Designing an antibody against a DUF5340 family protein

The target is a DUF5340 family protein from Anthocerotibacteraceae: MQHMPVPAPILYETLLALLEQQTMDRATREDPKSVSQVQEVIRTLRKALALQKQMEEHWTTQGFLIDHRWS

The starting antibody Fv, with heavy and light chains each numbered sequentially: VH: QVQLQQSGAEVKKPGESLKISCKGSGYDDDDLAFGWVRQMPGKGLEWMGIIDLLFNEIRYSPSFQGQVTISADKSISTAYMQWSSLKASDTAMYYCARAEPLGYTLSGNKFSIALEIWGQGTMVTVSS VL: DIQMTQSPSTLSASVGDRVTITCRASQSISYRLAWYQQKPGKAPKLLIYQASIRQSGVPSRFSGSESGTEFTLTISSLQPDDFATYYCQQAYSSPWTFGQGTKLEIK

Co-folded model of the target and the binder:
């Protein structure tokens, strides 16, 4: 059985939740000029997760078992 | 230059179906979310729902759940709203707007920053 | 659902006046509030997001602030182009509800 280890989705969710609920809150209140940059980090992480999902679909067609680590 | 172009005005009879569209252009961005807003004649704005094209996730306002269908074709950057059977009370202006992508949290809460770019609106008139 | 209550419903003012429009949320929404301007026959236009951050291209006479669950849009010196209807929208949790609107009219 061929395994393909990838980050578990919960890891992305945890990073996104921190950025949206804590980093964005602090930036909005204390450094509003940086809000657009924080949003750009959020958008980049969302895109990374989407790309991982696309690669998981491809690897599944190639016979790999997707191994989400470490959930 | 970012733009949202909506399909033209519609005049329909009760019971007819309808599908309206909202096409985005000028963005080179995979992370698109389209919100839909209703404005009845002389009334305020009502949030109807959103589609997140990056994850193909749709969320409706409870007031509109089961009343309309939101969909999209990511390959042409186009979102749709569809009624299977129009009512006279569906007479309104319908706006689409580009939303910031929804947040992703463990608790299921989702955050939006704003509706930053709006389409010109599609007037839908439903009368006998 | 979070209710957004705007006041006043209608406001009459003269060019040059300082005007204030208020929006109250039925629960805490933190800074997650946007303000929109809508002129007759036109789509709404985003003015302010995150309670106080001006959208690009919005004149500096527009400002937003928050105190608890109360949010304020201020126009420091009213211009002829500013006569419109203004809406707030909470961006905290779905459904992202709008206030009922404030119509700003020329006196």
């Amino acid at each position: 059985m061929q395994h393909m280890p990838v980050p578990a989705p919960i890891l992305y969710e945890t990073l996104l939740a921190l950025l949206e609920q804590q980093t964005m809150d602090r930036a909005t209140r204390e450094d509003p000029k940086s809000v657009s940059q924080v949003q750009e980090v959020i958008r980049t992480l969302r895109k990374a997760l989407a790309l991982q999902k696309q690669m998981e679909e491809h690897w599944t067609t190639q016979g790999f078992l997707i191994d989400h680590r470490w959930s | 230059q970012v733009q949202l172009q909506q399909s033209g005005a519609e005049v329909k009879k009760p019971g007819e179906s309808l599908k309206i569209s909202c096409k985005g252009s000028g963005y080179d961005d995979d992370d698109l979310a389209f919100g839909w807003v209703r404005q009845m004649p002389g009334k305020g704005l009502e949030w109807m729902g959103i589609i997140d094209l990056l994850f193909n996730e749709i969320r409706y306002s409870p007031s509109f759940q089961g009343q309309v269908t939101i969909s999209a074709d990511k390959s042409i950057s186009t979102a749709y709203m569809q009624w299977s059977s129009l009512k006279a009370s569906d007479t309104a202006m319908y706006y689409c707007a580009r939303a910031e992508p929804l947040g992703y949290t463990l608790s299921g809460n989702k955050f939006s920053i704003a509706l930053e770019i709006w389409g010109q609106g599609t007037m839908v008139t439903v009368s006998s | 659902d979070i209710q957004m209550t705007q006041s006043p419903s209608t406001l009459s003012a003269s060019v040059g006046d300082r005007v204030t429009i208020t929006c109250r949320a039925s629960q805490s929404i933190s800074y997650r509030l946007a303000w929109y301007q809508q002129k007759p026959g036109k789509a709404p236009k985003l003015l302010i997001y995150q309670a106080s951050i001006r959208q690009s291209g919005v004149p500096s006479r527009f400002s937003g602030s928050e105190s608890g669950t109360e949010f304020t849009l201020t126009i420091s010196s009213l211009q002829p182009d500013d006569f419109a209807t203004y809406y707030c929208q909470q961006a905290y949790s779905s459904p992202w509800t709008f206030g009922q609107g404030t119509k700003l009219e020329i006196k």

All structures and binding changes here are computed predictions, not measurements.

Candidate 1. Heavy Pro101 grazes target Gln39, heavy Leu102 hydrogen-bonds through its backbone to target Arg46, and light Tyr49 brushes target Val35. Is combining heavy Pro101→Tyr, heavy Leu102→Thr and light Tyr49→Leu a predicted upgrade?

Result: No, a downgrade. No reliable pose emerges, so contacts cannot explain the loss. The starting design remains the incumbent.

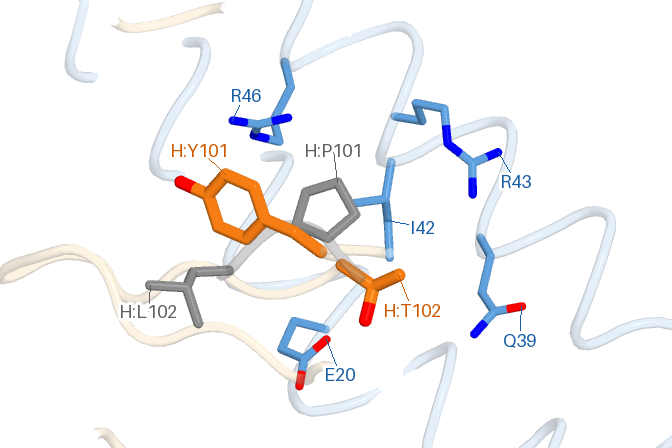
Heavy Pro101→Tyr and Leu102→Thr near target Gln39, Arg43 and Arg46, with old side chains gray, new ones orange and target residues blue. Only one of the repeated predictions is pictured each time, with dashes for its possible hydrogen bonds; the text counts only contacts that most of the models share.

Candidate 2. Heavy Asp52 forms a salt bridge with target Arg46, heavy Phe111 rests on target Gln21, and light Ser30 hydrogen-bonds to target Arg29. How would heavy Asp52→Ser, heavy Phe111→Tyr and light Ser30→Ala change predicted engagement with the target?

Result: They weaken it, and the incumbent stays. The pose is again uncertain, though removing a charge and a hydroxyl that both partner arginines is a plausible cost.

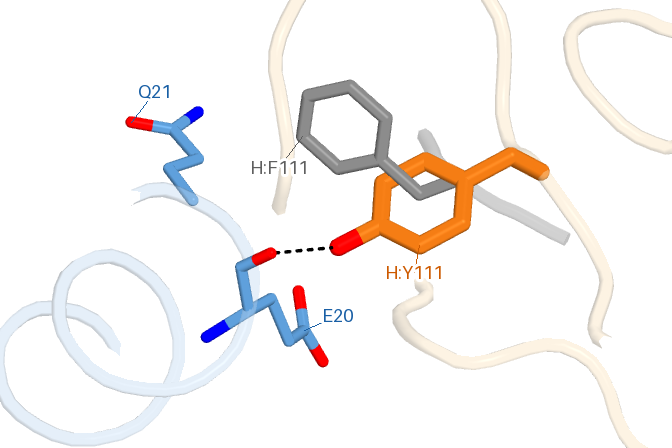
Heavy Phe111→Tyr beside target Glu20 and Gln21.

Candidate 3. Light Ser52, in CDR-L2, has no consistent contact with the target. Is the light Ser52→Leu variant predicted to bind more strongly?

Result: Yes, it appears to, and it becomes the incumbent. Leu52 packs against target Thr28, probably covering surface that serine is too short to reach. Nearby, light Ser30 trades target Arg29 for Asp25, and light Arg32 gains a salt bridge to that aspartate.

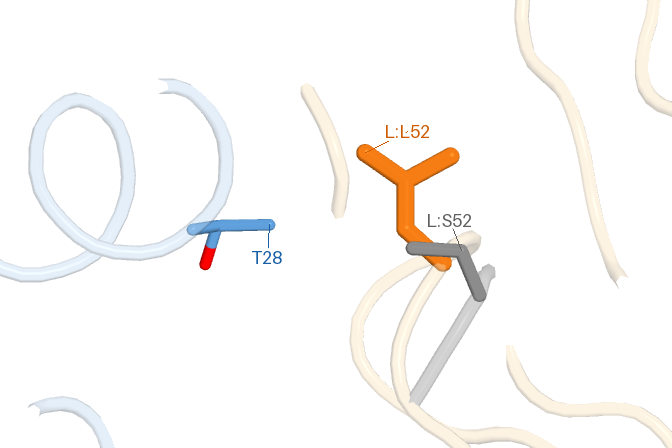
Light Ser52→Leu beside target Thr28.

Candidate 4. Heavy Leu102 bonds through its backbone to target Arg46. Light Arg32 holds target Asp25 and the Glu20 backbone, while light Ile53 lies against target Pro32 and Val35. Could you tell me whether heavy Leu102→Phe, light Arg32→His and light Ile53→Val improve predicted affinity?

Result: No, it drops sharply, so the incumbent stays. Phe102 and His32 make no stable contact, and Val53 keeps only Val35. Histidine, shorter and mostly neutral, probably suits the acidic patch poorly, though any of the replacements may contribute.

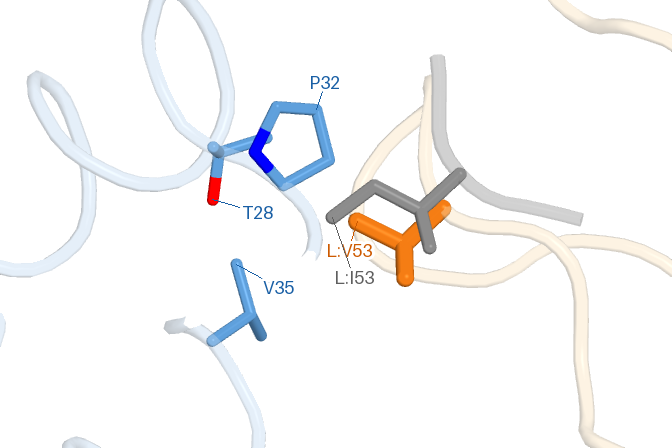
Light Ile53→Val near target Thr28, Pro32 and Val35.

Candidate 5. The same binder residues still meet target Arg46, Glu20 and Asp25, and Pro32 and Val35. Is combining heavy Leu102→Asp, light Arg32→Lys and light Ile53→Trp a predicted upgrade?

Result: No, a large downgrade, and it is discarded. Trp53 adds contact with target Thr28. However, Lys32 pairs with Glu20 without retaining Asp25, and Asp102 puts a negative charge near Glu20. Repulsion and the lost Asp25 bridge may outweigh the extra packing.

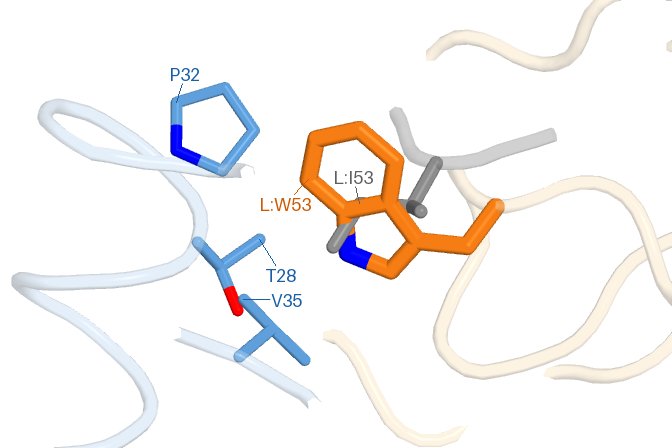
Light Ile53→Trp near target Thr28, Pro32 and Val35.

Candidate 6. Heavy Asp29 skims target Lys47, heavy Phe111 now rests on target Glu20, and framework residue light Tyr49 grazes target Val35 and Gln39. How would heavy Asp29→Gly, heavy Phe111→Tyr and light Tyr49→Leu change modelled engagement?

Result: They weaken it, leaving the incumbent in place. All the new residues lose touch with the target. Heavy Asp28 gains a salt bridge to Lys47, apparently too little to compensate.

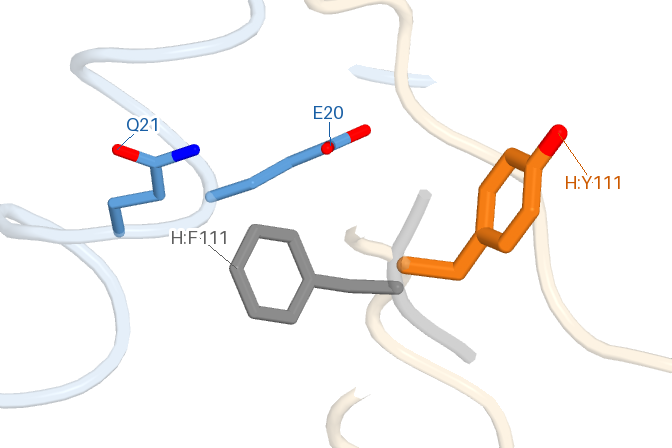
Heavy Phe111→Tyr near target Glu20 and Gln21.

Candidate 7. Light Tyr31 packs against target Asp25, Thr28 and Arg29 and hydrogen-bonds to the last, while heavy Ala114 and light Tyr92 have no stable contact. Is the variant with heavy Ala114→Leu, light Tyr31→Leu and light Tyr92→Arg predicted to bind more strongly?

Result: Yes, it appears to, and all three replacements carry forward. Leu31 keeps the packing without the hydrogen bond, Leu114 grazes target Gln39, and Arg92 finds no firm partner. The gain may come from CDR-H3 settling: heavy Gly103, Leu106 and Ser112 gain hydrogen bonds to target Arg46, Glu13 and Glu20, respectively. No single replacement can take the credit.

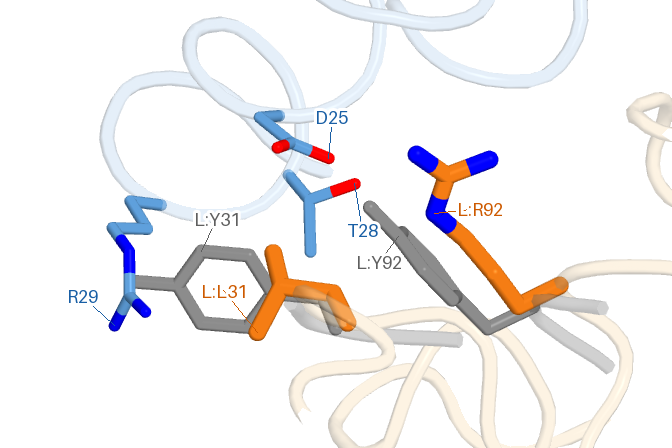
Light Tyr31→Leu and Tyr92→Arg, with target Asp25, Thr28 and Arg29.

Candidate 8. Heavy Pro101 lies against target Arg46 and bonds to it through the backbone, and light Ile53 now covers target Thr28 and Val35. Could you tell me whether heavy Pro101→Glu with light Ile53→Trp improves computed affinity?

Result: No, it drops, and the incumbent holds. Glu101 adds a salt bridge to Arg46, but Trp53 only skims Pro32 and Val35, and light Arg32 loses a bridge to target Glu20. Tryptophan may fit poorly, or the heavy loop may miss proline's rigidity.

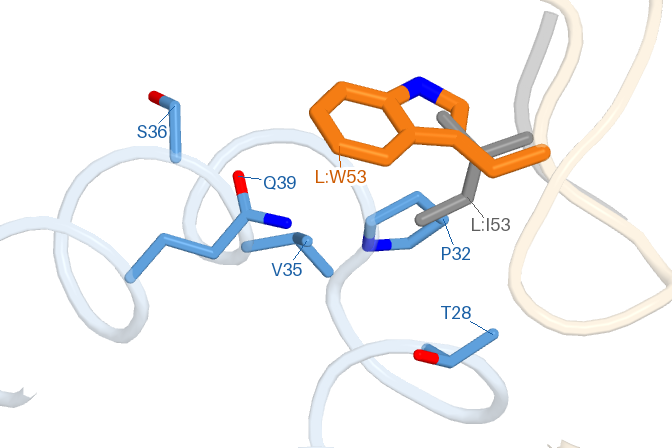
Light Ile53→Trp near target Thr28, Pro32, Val35 and Gln39.

Candidate 9. Heavy Leu106 packs against target Glu13 and makes a backbone hydrogen bond to it, while light Ile53 covers target Thr28 and Val35. Is heavy Leu106→Glu with light Ile53→Leu a predicted upgrade?

Result: Yes, an upgrade, and the new incumbent. Glu106 keeps the backbone bond and forms a salt bridge with target Lys53, despite sitting near the like-charged Glu13. Light Leu53 adds target Pro32 to its packing. Either the charge pair or the better nonpolar fit could be responsible.

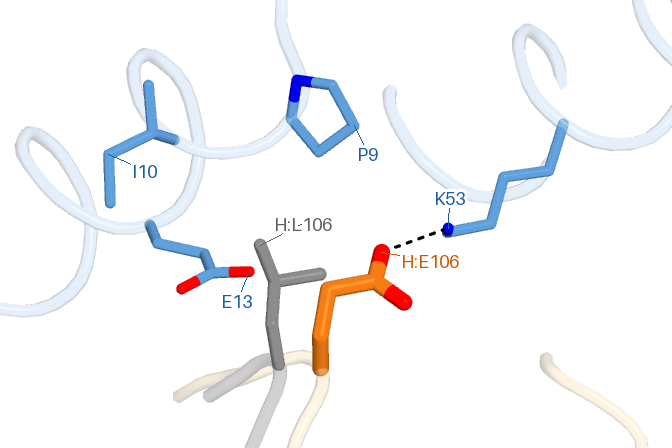
Heavy Leu106→Glu near target Glu13 and Lys53.

Candidate 10. Heavy Asp52 pairs with target Arg46, heavy Leu54 spans target Arg46, Lys47 and Ala50, and heavy Leu102 now rests on target Gln39. How would heavy Asp52→Glu, Leu54→Ile and Leu102→Val change predicted engagement?

Result: They weaken it and are dropped. Glu52 preserves the salt bridge, but Ile54 retains only Ala50, and Val102 merely brushes target Glu20 and Ile42. Side chains that branch nearer the backbone seem to lack leucine's reach here.

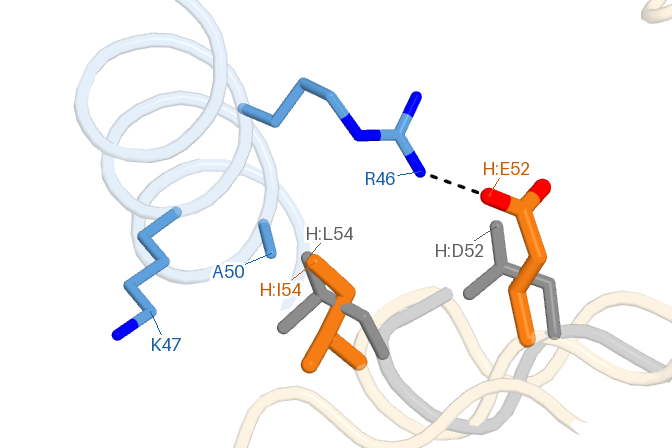
Heavy Leu54→Ile and Asp52→Glu near target Arg46, Lys47 and Ala50.

Candidate 11. Heavy Leu54 spans target Arg46, Lys47 and Ala50, light Ser30 hydrogen-bonds to target Asp25, and light Leu53 covers target Thr28, Pro32 and Val35. Is the variant with heavy Leu54→Ile, light Ser30→Leu and light Leu53→Val predicted to bind more strongly?

Result: No, it appears weaker than the incumbent, which stays. Ile54 and Val53 make only glancing contacts, and Leu30 swaps the hydrogen bond for packing on target Gln21. Looser packing and the missing hydroxyl are plausible causes.

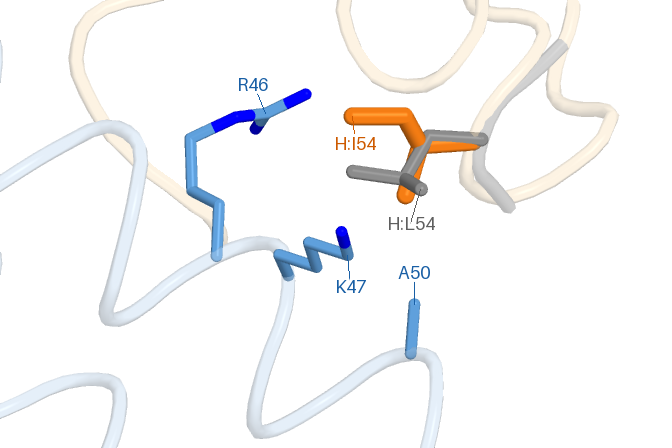
Heavy Leu54→Ile near target Arg46, Lys47 and Ala50.

Candidate 12. Heavy Gly103 bonds through its backbone to target Arg46, heavy Thr105 grazes target Glu13, and light Ser30 bonds to target Asp25. Could you tell me whether heavy Gly103→Tyr, heavy Thr105→Tyr and light Ser30→Lys improve predicted affinity?

Result: No, it drops, and the incumbent remains. Tyr103 packs against target Leu16, Arg46 and Leu49, and Tyr105 against Ala17, but Lys30 forms no bridge to Asp25. Backbone bonds from heavy positions 103 and 106 disappear, and heavy Tyr104 leaves target Leu49 and Lys53, suggesting that the added rings displace the loop.

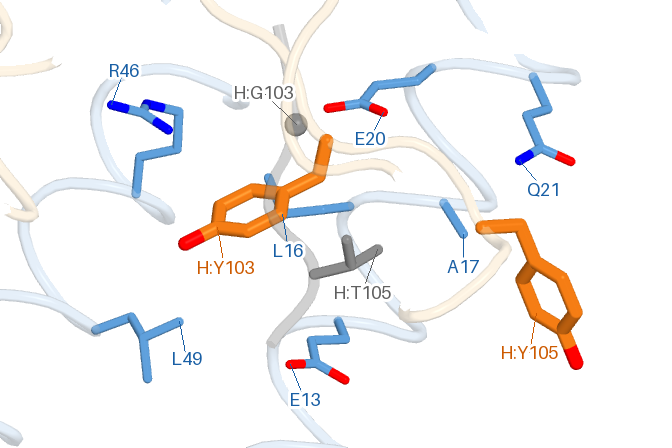
Heavy Gly103→Tyr and Thr105→Tyr near target Glu13, Leu16, Ala17, Arg46 and Leu49.

Candidate 13. Light Arg92, in CDR-L3, now just reaches target Glu20 and Gln21. Is light Arg92→Lys a predicted upgrade?

Result: No, more of a sidegrade, so arginine stays. Lys92 has no stable contact, suggesting that the arginine's faint touch matters little. Both are positive, so the value of the charge remains untested.

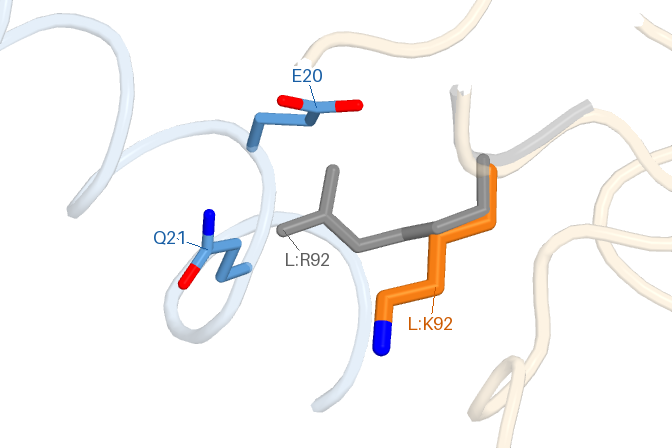
Light Arg92→Lys near target Glu20 and Gln21.

Candidate 14. Heavy Pro101 packs against target Arg46, heavy Gly103 bonds to that arginine through its backbone, and light Leu52 rests on target Thr28. How would heavy Pro101→Leu, heavy Gly103→Asp and light Leu52→Phe change modelled engagement?

Result: They weaken it and are not kept. The old contacts survive and Phe52 adds target Arg29, but Asp103 lies near target Glu20, where repulsion is likely. Heavy Ser112 loses its backbone bond to Glu20, and light Gln50 its hydrogen bond to target Asp25.

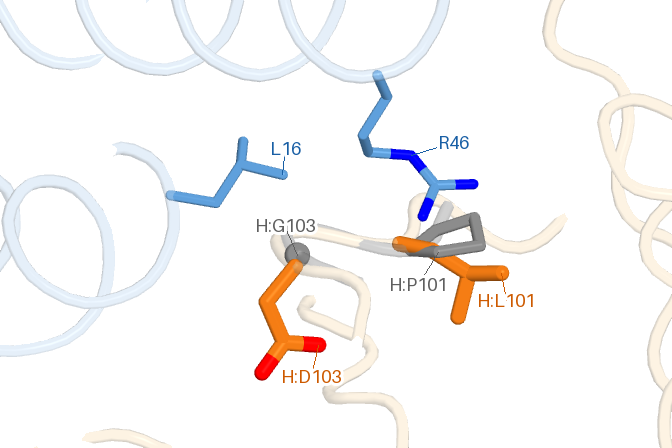
Heavy Gly103→Asp and Pro101→Leu near target Leu16 and Arg46.

Candidate 15. Heavy Leu54 spans target Arg46, Lys47 and Ala50, and heavy Phe111 now only brushes target Glu20. Is the variant with heavy Leu54→Tyr and Phe111→Tyr predicted to bind more strongly?

Result: No, it appears to bind more weakly, and the incumbent stands. Tyr54 loses Arg46, and Tyr111 has no stable contact. As with isoleucine, the trouble at position 54 may be poorer packing on Arg46, although every candidate carrying Tyr111 also loses.

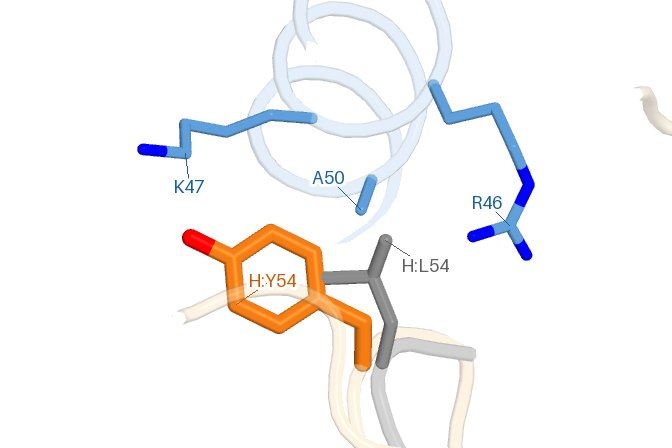
Heavy Leu54→Tyr near target Arg46, Lys47 and Ala50.

The best design is candidate 9, which has a confidently modelled interface and is predicted to bind far better than the start. It carries heavy Leu106→Glu and Ala114→Leu, with light Tyr31→Leu, Ser52→Leu, Ile53→Leu and Tyr92→Arg.

Its sequence is: VH: QVQLQQSGAEVKKPGESLKISCKGSGYDDDDLAFGWVRQMPGKGLEWMGIIDLLFNEIRYSPSFQGQVTISADKSISTAYMQWSSLKASDTAMYYCARAEPLGYTESGNKFSILLEIWGQGTMVTVSS VL: DIQMTQSPSTLSASVGDRVTITCRASQSISLRLAWYQQKPGKAPKLLIYQALLRQSGVPSRFSGSESGTEFTLTISSLQPDDFATYYCQQARSSPWTFGQGTKLEIK

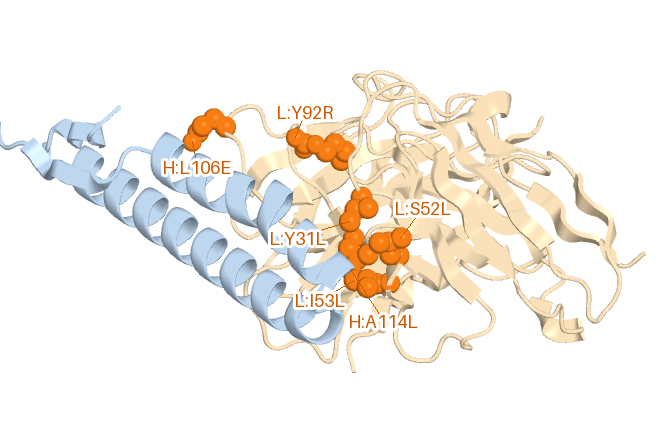
The final complex, with the target pale blue, the binder pale orange and side chains that differ from the start as orange spheres.

What do the predictions favor against this helical target? On the heavy chain, they favor acids facing its basic residues: Asp52 for target Arg46, Glu100 for Arg43 and Glu106 for Lys53. Heavy Leu54, Phe55 and Tyr104 supply packing along target Arg46 to Lys53. Heavy Pro101, Leu102 and Gly103 seem best preserved, with Ser112 hydrogen-bonding to target Glu20.

On the light chain, they favor Arg32 bridging target Glu20 and Asp25, polar Ser30 and Gln50 beside Asp25, and Glu66 opposite target Arg29. Leucines at light 31, 52 and 53 cover the surface around target Thr28, Pro32 and Val35, and only Leu52 shows its benefit in isolation.

The other lessons come from combined replacements and are less certain. The predictions disfavor acids near target Glu20, added rings at heavy 103 and 105, valine or tryptophan at light 53, and giving up heavy Leu54 or light Arg32, even for a close chemical relative.